Researcher: This site sets greasy helix side chains beside acidic ones and a strand with polar backbone groups, so a binder has several kinds of chemistry to accommodate. It belongs to a DRBM domain-containing protein from Terriglobia, and the sequence may cover just one domain.

The target is: MFRALSGFKAQCDDLSLMVVSEFDEWRVIVHGPGVLLQGSRQYGQAKAKDHALLMAKTYLEEVKGKGPQELPEPDWQPTGPEDWLVWKS

The starting nanobody is: EVQLQESGGGLVQAGGSLRLSCAASGSISNFYRLGWYRQAPGKQREVVAVIHKAGFTLYVDSVKGRFTISRDNAKNTVYLQMNSLKPEDTAVYYCNVRWTKTKDDQEWGKGTLVTVSS

Co-folded model of the target and the binder:
């Protein structure tokens, strides 16, 4: 809304993944029904995307009770202004 | 073989706080996941909080903002700080260390009972 997000978003199961560039760092956010997870700061786009997938895998295993999973690379799309409004707390 | 022993459970009134400790008989610095799980009577064991070696922490939604998982590598101890306790938090709480991404390589503690009265 107030600041356009520079990053990428994707969907994995019922989880929305977002990686956001903030100067030299990348924030990692995973969101779903009744859940909002923030990852550690990452220092590269590819590393941030990998971190998001690892968070999603961990959540699906631990919270949803699914077995160990290898998640395929999702279809990452650029974020837009509407995404900032949804993820901002 | 690393053995885990929980302590710090007990009876507490709603709104109160407890700090659970999980002492490991050996090093836990090489963990893949460290976690607290709980099982209420008649229910399946559920995750409460997990520290992943990749540097993120996961909480089940019902405890987010109230519980904090932490660790002290020098003491080989994992903690669960439990604030604003509710009757629905009543359960046996278990500590777990998972050494690899497979479930075959893990250790469970014996559990500590937490009872939250209204």
């Amino acid at each position: 809304m107030f600041r356009a997000l520079s990053g990428f978003k994707a969907q994995c199961d019922d989880l929305s993944l977002m990686v956001v560039s903030e100067f030299d760092e990348w924030r990692v956010i995973v969101h779903g029904p009744g859940v909002l997870l923030q990852g550690s700061r990452q220092y590269g786009q590819a590393k941030a995307k990998d971190h998001a997938l690892l968070m999603a895998k961990t959540y699906l295993e631990e919270v949803k009770g699914k077995g160990p999973q290898e998640l395929p690379e999702p279809d990452w799309q650029p974020t837009g202004p509407e995404d900032w409004l949804v993820w901002k707390s | 073989e690393v053995q885990l022993q929980e302590s710090g459970g007990g009876l507490v009134q709603a709104g109160g706080s407890l700090r659970l400790s999980c002492a490991a008989s050996g090093s836990i610095s090489n963990f893949y996941r460290l976690g607290w799980y709980r099982q209420a009577p008649g229910k399946q064991r559920e995750v409460v909080a997990v520290i992943h070696k990749a540097g993120f922490t996961l909480y089940v939604d019902s405890v987010k903002g109230r519980f904090t998982i932490s660790r002290d590598n020098a003491k080989n101890t994992v903690y669960l700080q439990m604030n604003s306790l509710k009757p629905e938090d009543t359960a046996v709480y278990y500590c777990n260390v998972r050494w690899t991404k497979t479930k075959d390589d893990q250790e469970w503690g014996k559990g500590t009972l937490v009872t939250v009265s209204s």

Modeller: Every structure and binding outcome here comes from computation, with nothing measured. Numbering is sequential along each chain, not an antibody scheme. Mutations are always in the binder and are made on the template, the best design so far.

Researcher: How does F56Q with R98Y fare?

Modeller: The pair is predicted to impair binding greatly. In CDR2, F56 lies against target H51, L54, M55 and T58, while R98 in CDR3 grazes target E61. The candidate has no reliable pose. Losing the ring is a plausible cause, but the mutations aren't separated.

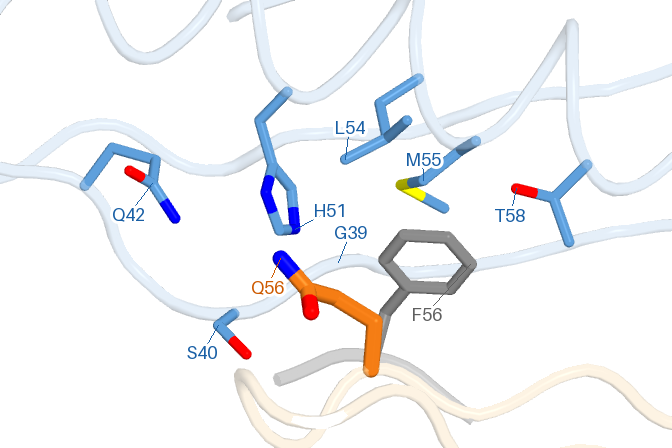
F56Q is overlaid on the template's pose, old side chain gray and new orange, with target residues including H51, L54, M55 and T58 in blue. Dashes in these pictures mark polar contacts in a single prediction; the discussion ignores those that don't recur across predictions.

Researcher: What about R33E, in CDR1?

Modeller: It is predicted to impair binding. R33 forms salt bridges with target E61 and E62, whereas glutamate puts a like charge near E62. Repulsion and the lost bridges probably outweigh new backbone hydrogen bonds to the target's strand.

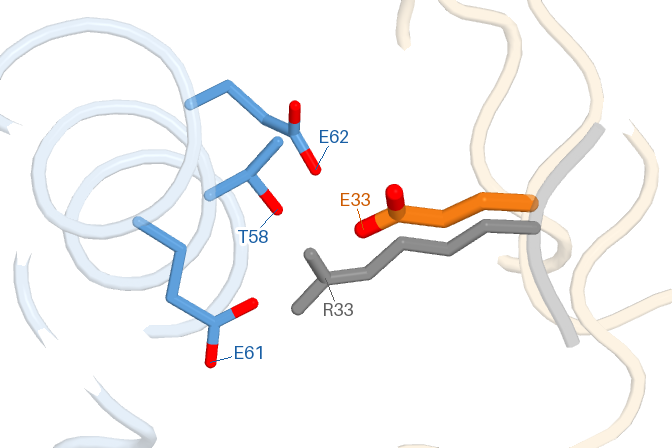
R33E is shown beside target T58, E61 and E62.

Researcher: And R33N?

Modeller: Predicted binding is badly impaired. Asparagine gives up both bridges and only brushes target E62, although binder R98 now pairs with that glutamate. The contacts don't explain why a neutral residue fares worse than a reversed charge.

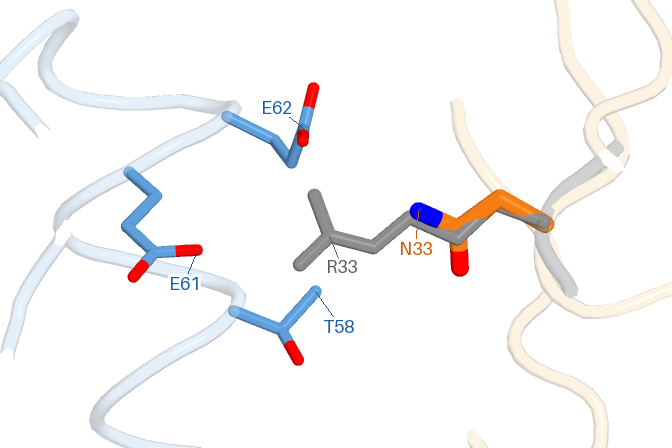
R33N appears with target T58, E61 and E62.

Researcher: What does R33Y do?

Modeller: It too is predicted to impair binding severely. Tyrosine cannot make arginine's salt bridges, and no dependable pose shows what it does instead.

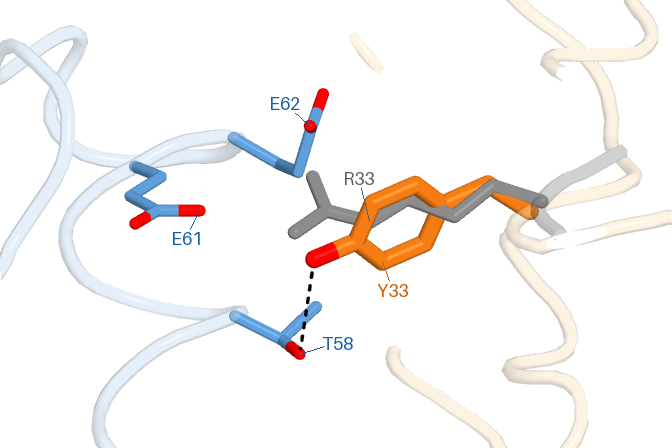
Target T58, E61 and E62 are drawn around R33Y.

Researcher: How about A54G with L58V?

Modeller: Together they greatly impair predicted binding. In CDR2, A54 skims target S40, H51 and L54, and L58 rests on target T58, Y59 and V63. The candidate's placement is uncertain; a more flexible loop or valine's shorter reach could be responsible.

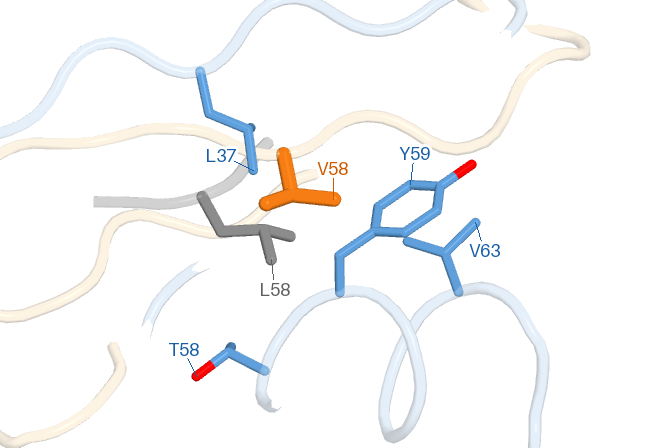
L58V is shown with target L37, T58, Y59 and V63.

Researcher: And R33N combined with L58F?

Modeller: A large impairment of binding is predicted, with no trustworthy pose to replace arginine's bridges and leucine's packing. R33N is already damaging alone, so this says little about phenylalanine.

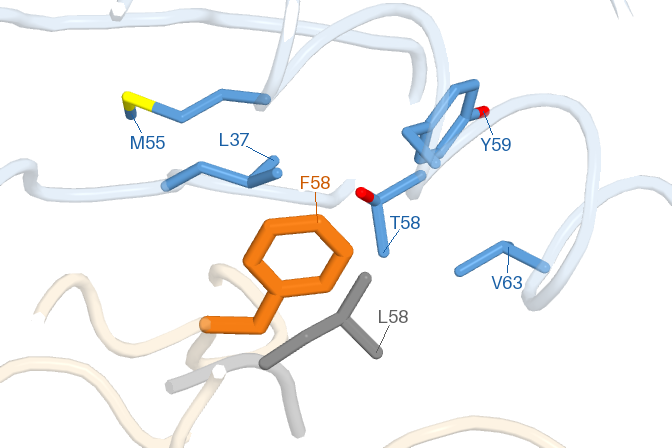
L58F appears among target L37, M55, T58, Y59 and V63.

Researcher: What happens with Y32K, in CDR1?

Modeller: It is predicted to improve binding and enters the template. Tyrosine only grazes target L54, and lysine has no steady partner, so the benefit seems indirect. Binder T57 gains hydrogen bonds to target Q38, including backbone pairing, and binder R33 settles against target T58. Framework contacts with target V63 and L36 are lost.

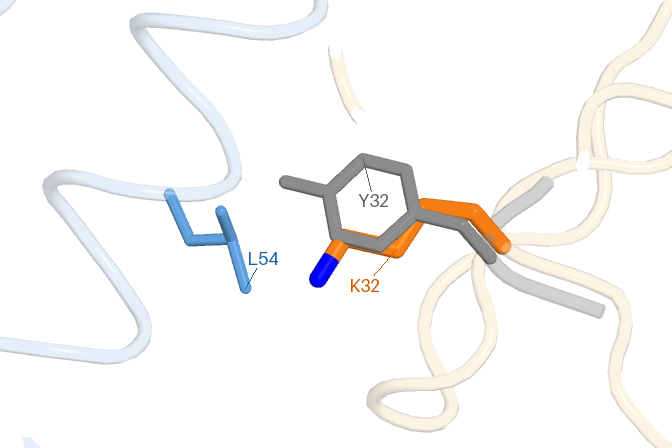
Y32K is drawn with target L54.

Researcher: How does F56W with Y59V compare?

Modeller: It sharply impairs modelled binding, leaving no credible pose. The template's F56 fits against the target helix, and its Y59 lies on target L36 and pairs with its backbone. Tryptophan may be too bulky, or valine may cover too little.

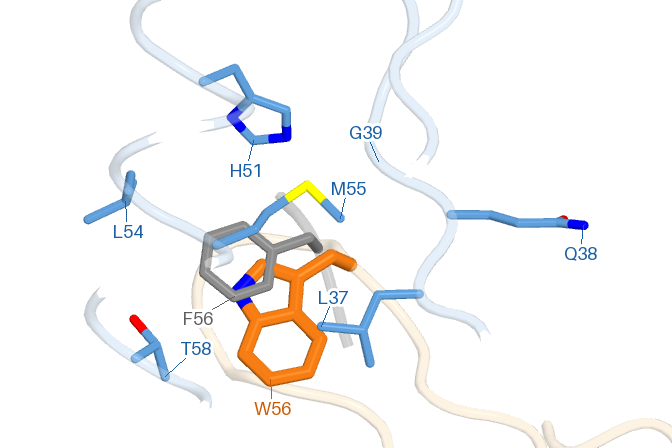
F56W is shown near target L37, H51, L54, M55 and T58.

Researcher: What about H52Y with G55L, both in CDR2?

Modeller: Predicted binding improves, and both are carried forward. H52 brushes target L54 and T58, whereas tyrosine leans on target V63. G55 hardly meets the target, but leucine covers target L54 and T58 while its backbone bonds to target S40 and H51. The added burial may offset binder R33's lost bridge to target E61, though this candidate cannot apportion credit.

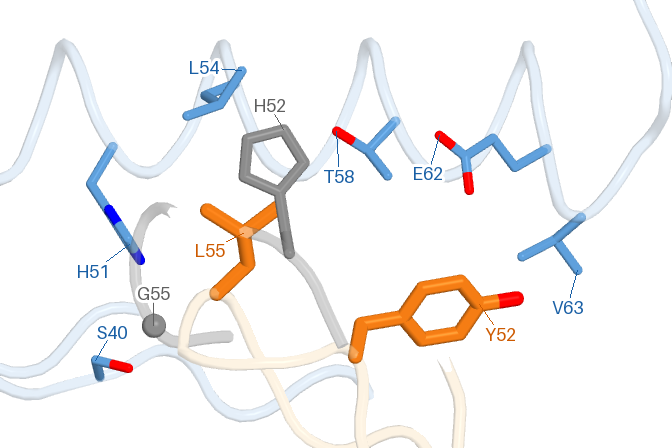
G55L and H52Y appear with target S40, H51, L54, T58, E62 and V63.

Researcher: And Y52V?

Modeller: That is predicted to impair binding heavily. Valine loses tyrosine's contact with target V63 and only skims target T58. Binder residues 54 to 56 also lose contacts, suggesting that the ring helps seat the loop.

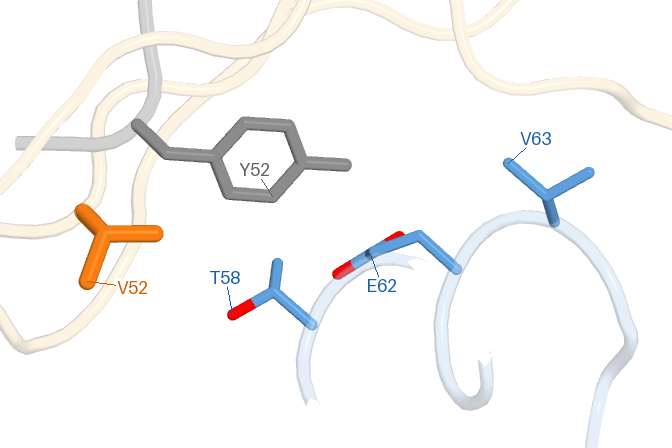
Y52V is shown beside target T58, E62 and V63.

Researcher: What does L58Q do?

Modeller: It greatly impairs predicted binding. Leucine spans target V35 and L37 on the strand and target Y59 and V63 on the helix. Glutamine keeps only the strand contacts, and its amide probably suits this greasy groove poorly.

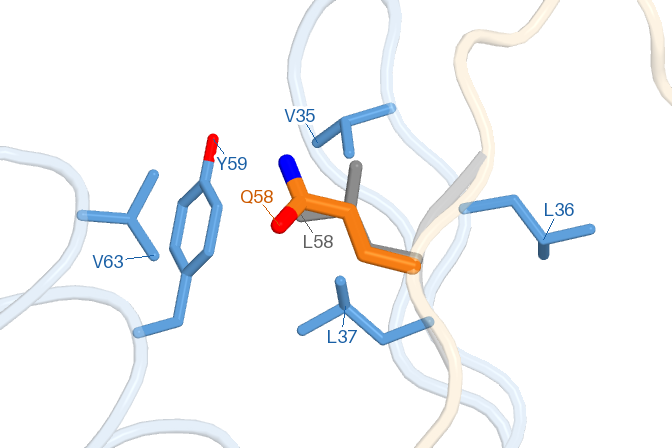
L58Q is drawn among target V35, L37, Y59 and V63.

Researcher: And L58R?

Modeller: Again binding is predicted to be severely impaired, this time without a reliable pose. Taking leucine's place would presumably bury a charge among hydrophobic side chains.

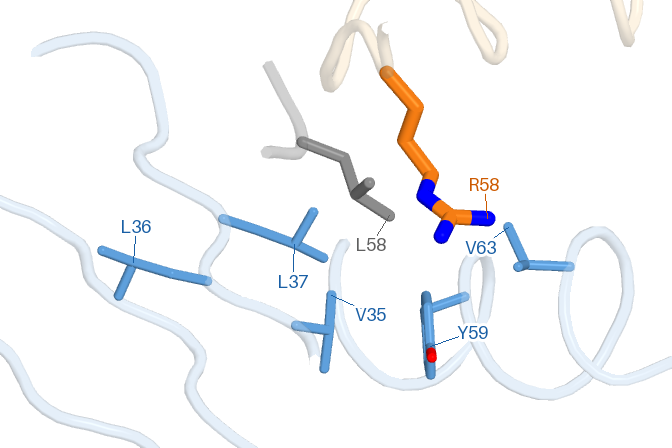
Target V35, L37, Y59 and V63 are shown around L58R.

Researcher: How does R33F fare?

Modeller: It is predicted to improve binding and joins the template. By now arginine only grazes target E62, while phenylalanine lies against target E62 and V63. Binder Y52 shifts from target V63 to T58 and E62. With the salt bridges already gone, a ring may cost little here. Tyrosine was tried on a different template, so its poor result could reflect that setting or its hydroxyl.

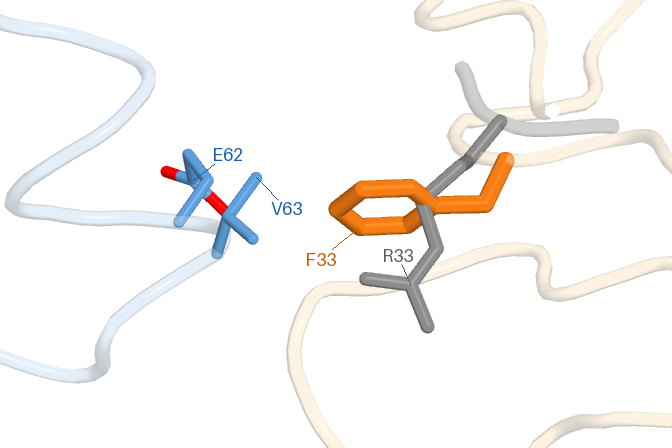
R33F appears beside target E62 and V63.

Researcher: What about F56L with L58I?

Modeller: The prediction is that they impair binding greatly. At binder position 56, leucine keeps target M55 but loses L37 and T58. At 58, isoleucine keeps target V35 and L37 but loses target Y59. Both remain hydrophobic, so shape apparently matters at one or both positions.

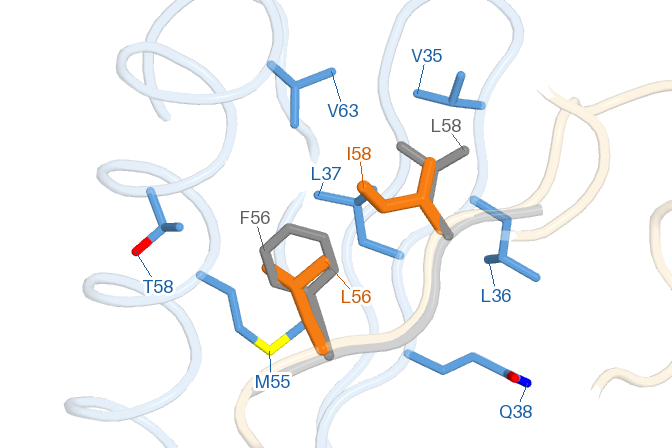
F56L and L58I are shown with target V35, L37, M55 and T58.

Researcher: And L55P with Y59D?

Modeller: Modelled binding is badly impaired, and the pose is unresolved. Binder L55 covers the helix and bonds through its backbone to target H51, while binder Y59 pairs with target L36 and rests on target Q38. Proline removes a backbone hydrogen-bond donor and aspartate tends to disfavor strands, so either could disrupt CDR2.

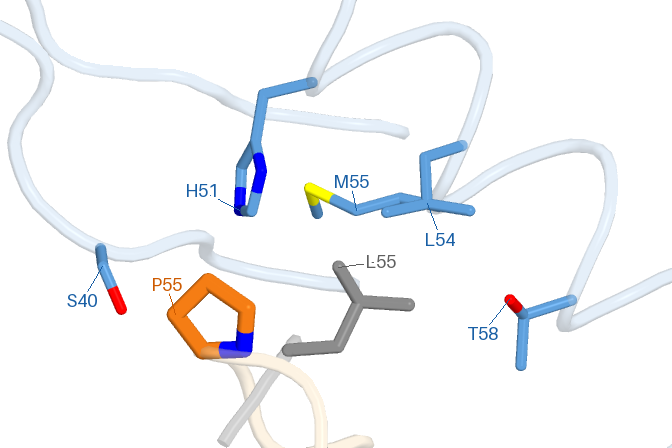
L55P is drawn with target S40, H51, L54, M55 and T58.

Researcher: What does T57E do?

Modeller: Predicted binding is essentially unchanged, and the template keeps threonine. Either residue pairs with the backbone of target Q38, which probably explains the tolerance.

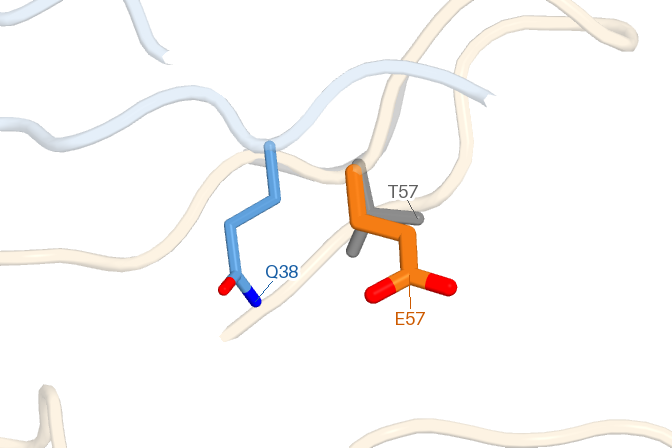
T57E appears next to target Q38.

Researcher: How about F56Y with R98K?

Modeller: This candidate is predicted to impair binding severely. Tyrosine retains phenylalanine's contacts with target L37, M55 and T58, and neither residue at binder position 98 has a steady partner. The contacts don't account for the loss.

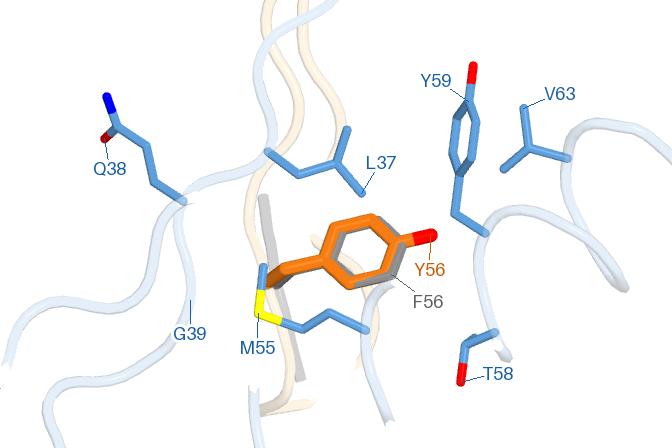
F56Y is shown near target L37, Q38, M55 and T58.

Researcher: And F33S with L55G?

Modeller: They greatly impair predicted binding. Serine loses the ring's contacts with target E62 and V63. Glycine makes backbone bonds to target S40 and H51 but has no side chain to cover the helix. Lost packing at either position may be to blame.

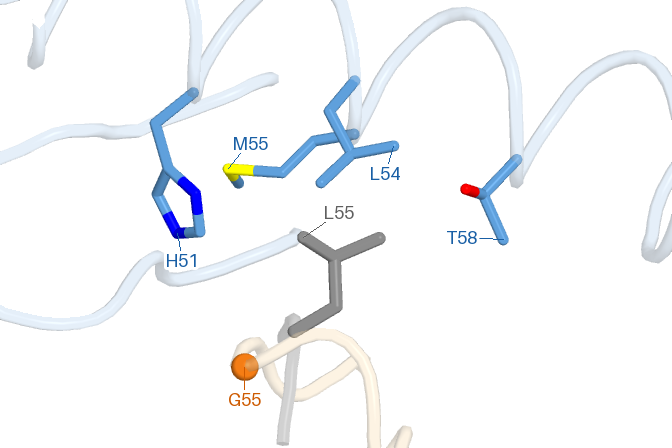
L55G is drawn beside target H51, L54, M55 and T58.

Researcher: Which design comes out best overall?

Modeller: The one carrying Y32K, R33F, H52Y and G55L. Together these are predicted to improve binding greatly over the start, with a confidently modelled interface.

Its sequence is: EVQLQESGGGLVQAGGSLRLSCAASGSISNFKFLGWYRQAPGKQREVVAVIYKALFTLYVDSVKGRFTISRDNAKNTVYLQMNSLKPEDTAVYYCNVRWTKTKDDQEWGKGTLVTVSS

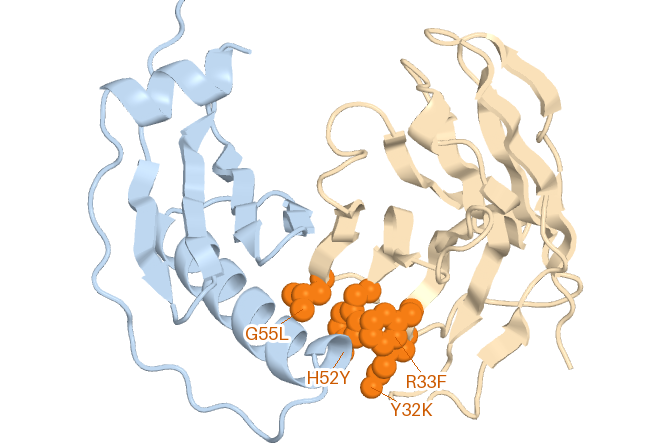
The final complex shows the target in pale blue and the binder in pale orange, with side chains that differ from the start as orange spheres.

Researcher: So what does this target want from a binder?

Modeller: The predictions favor a CDR2 that pairs with the target's strand while laying hydrophobic side chains against its helix. Binder L55 covers target H51, L54, M55 and T58, and binder F56 and L58 each span strand and helix. Binder T57 and Y59 pair with the backbones of target Q38 and L36, and position 57 also tolerates glutamate.

Around target E62, they favor the binder's aromatic Y52 and, with that remodelled CDR2, F33. Binder K32 and K101 form salt bridges with that glutamate in the final model. The predictions argue against polar or charged residues at binder position 58, valine at 52, and an acid or small polar residue at 33. F56 is best kept, since every candidate replacing it fares far worse, although each also carries a second mutation.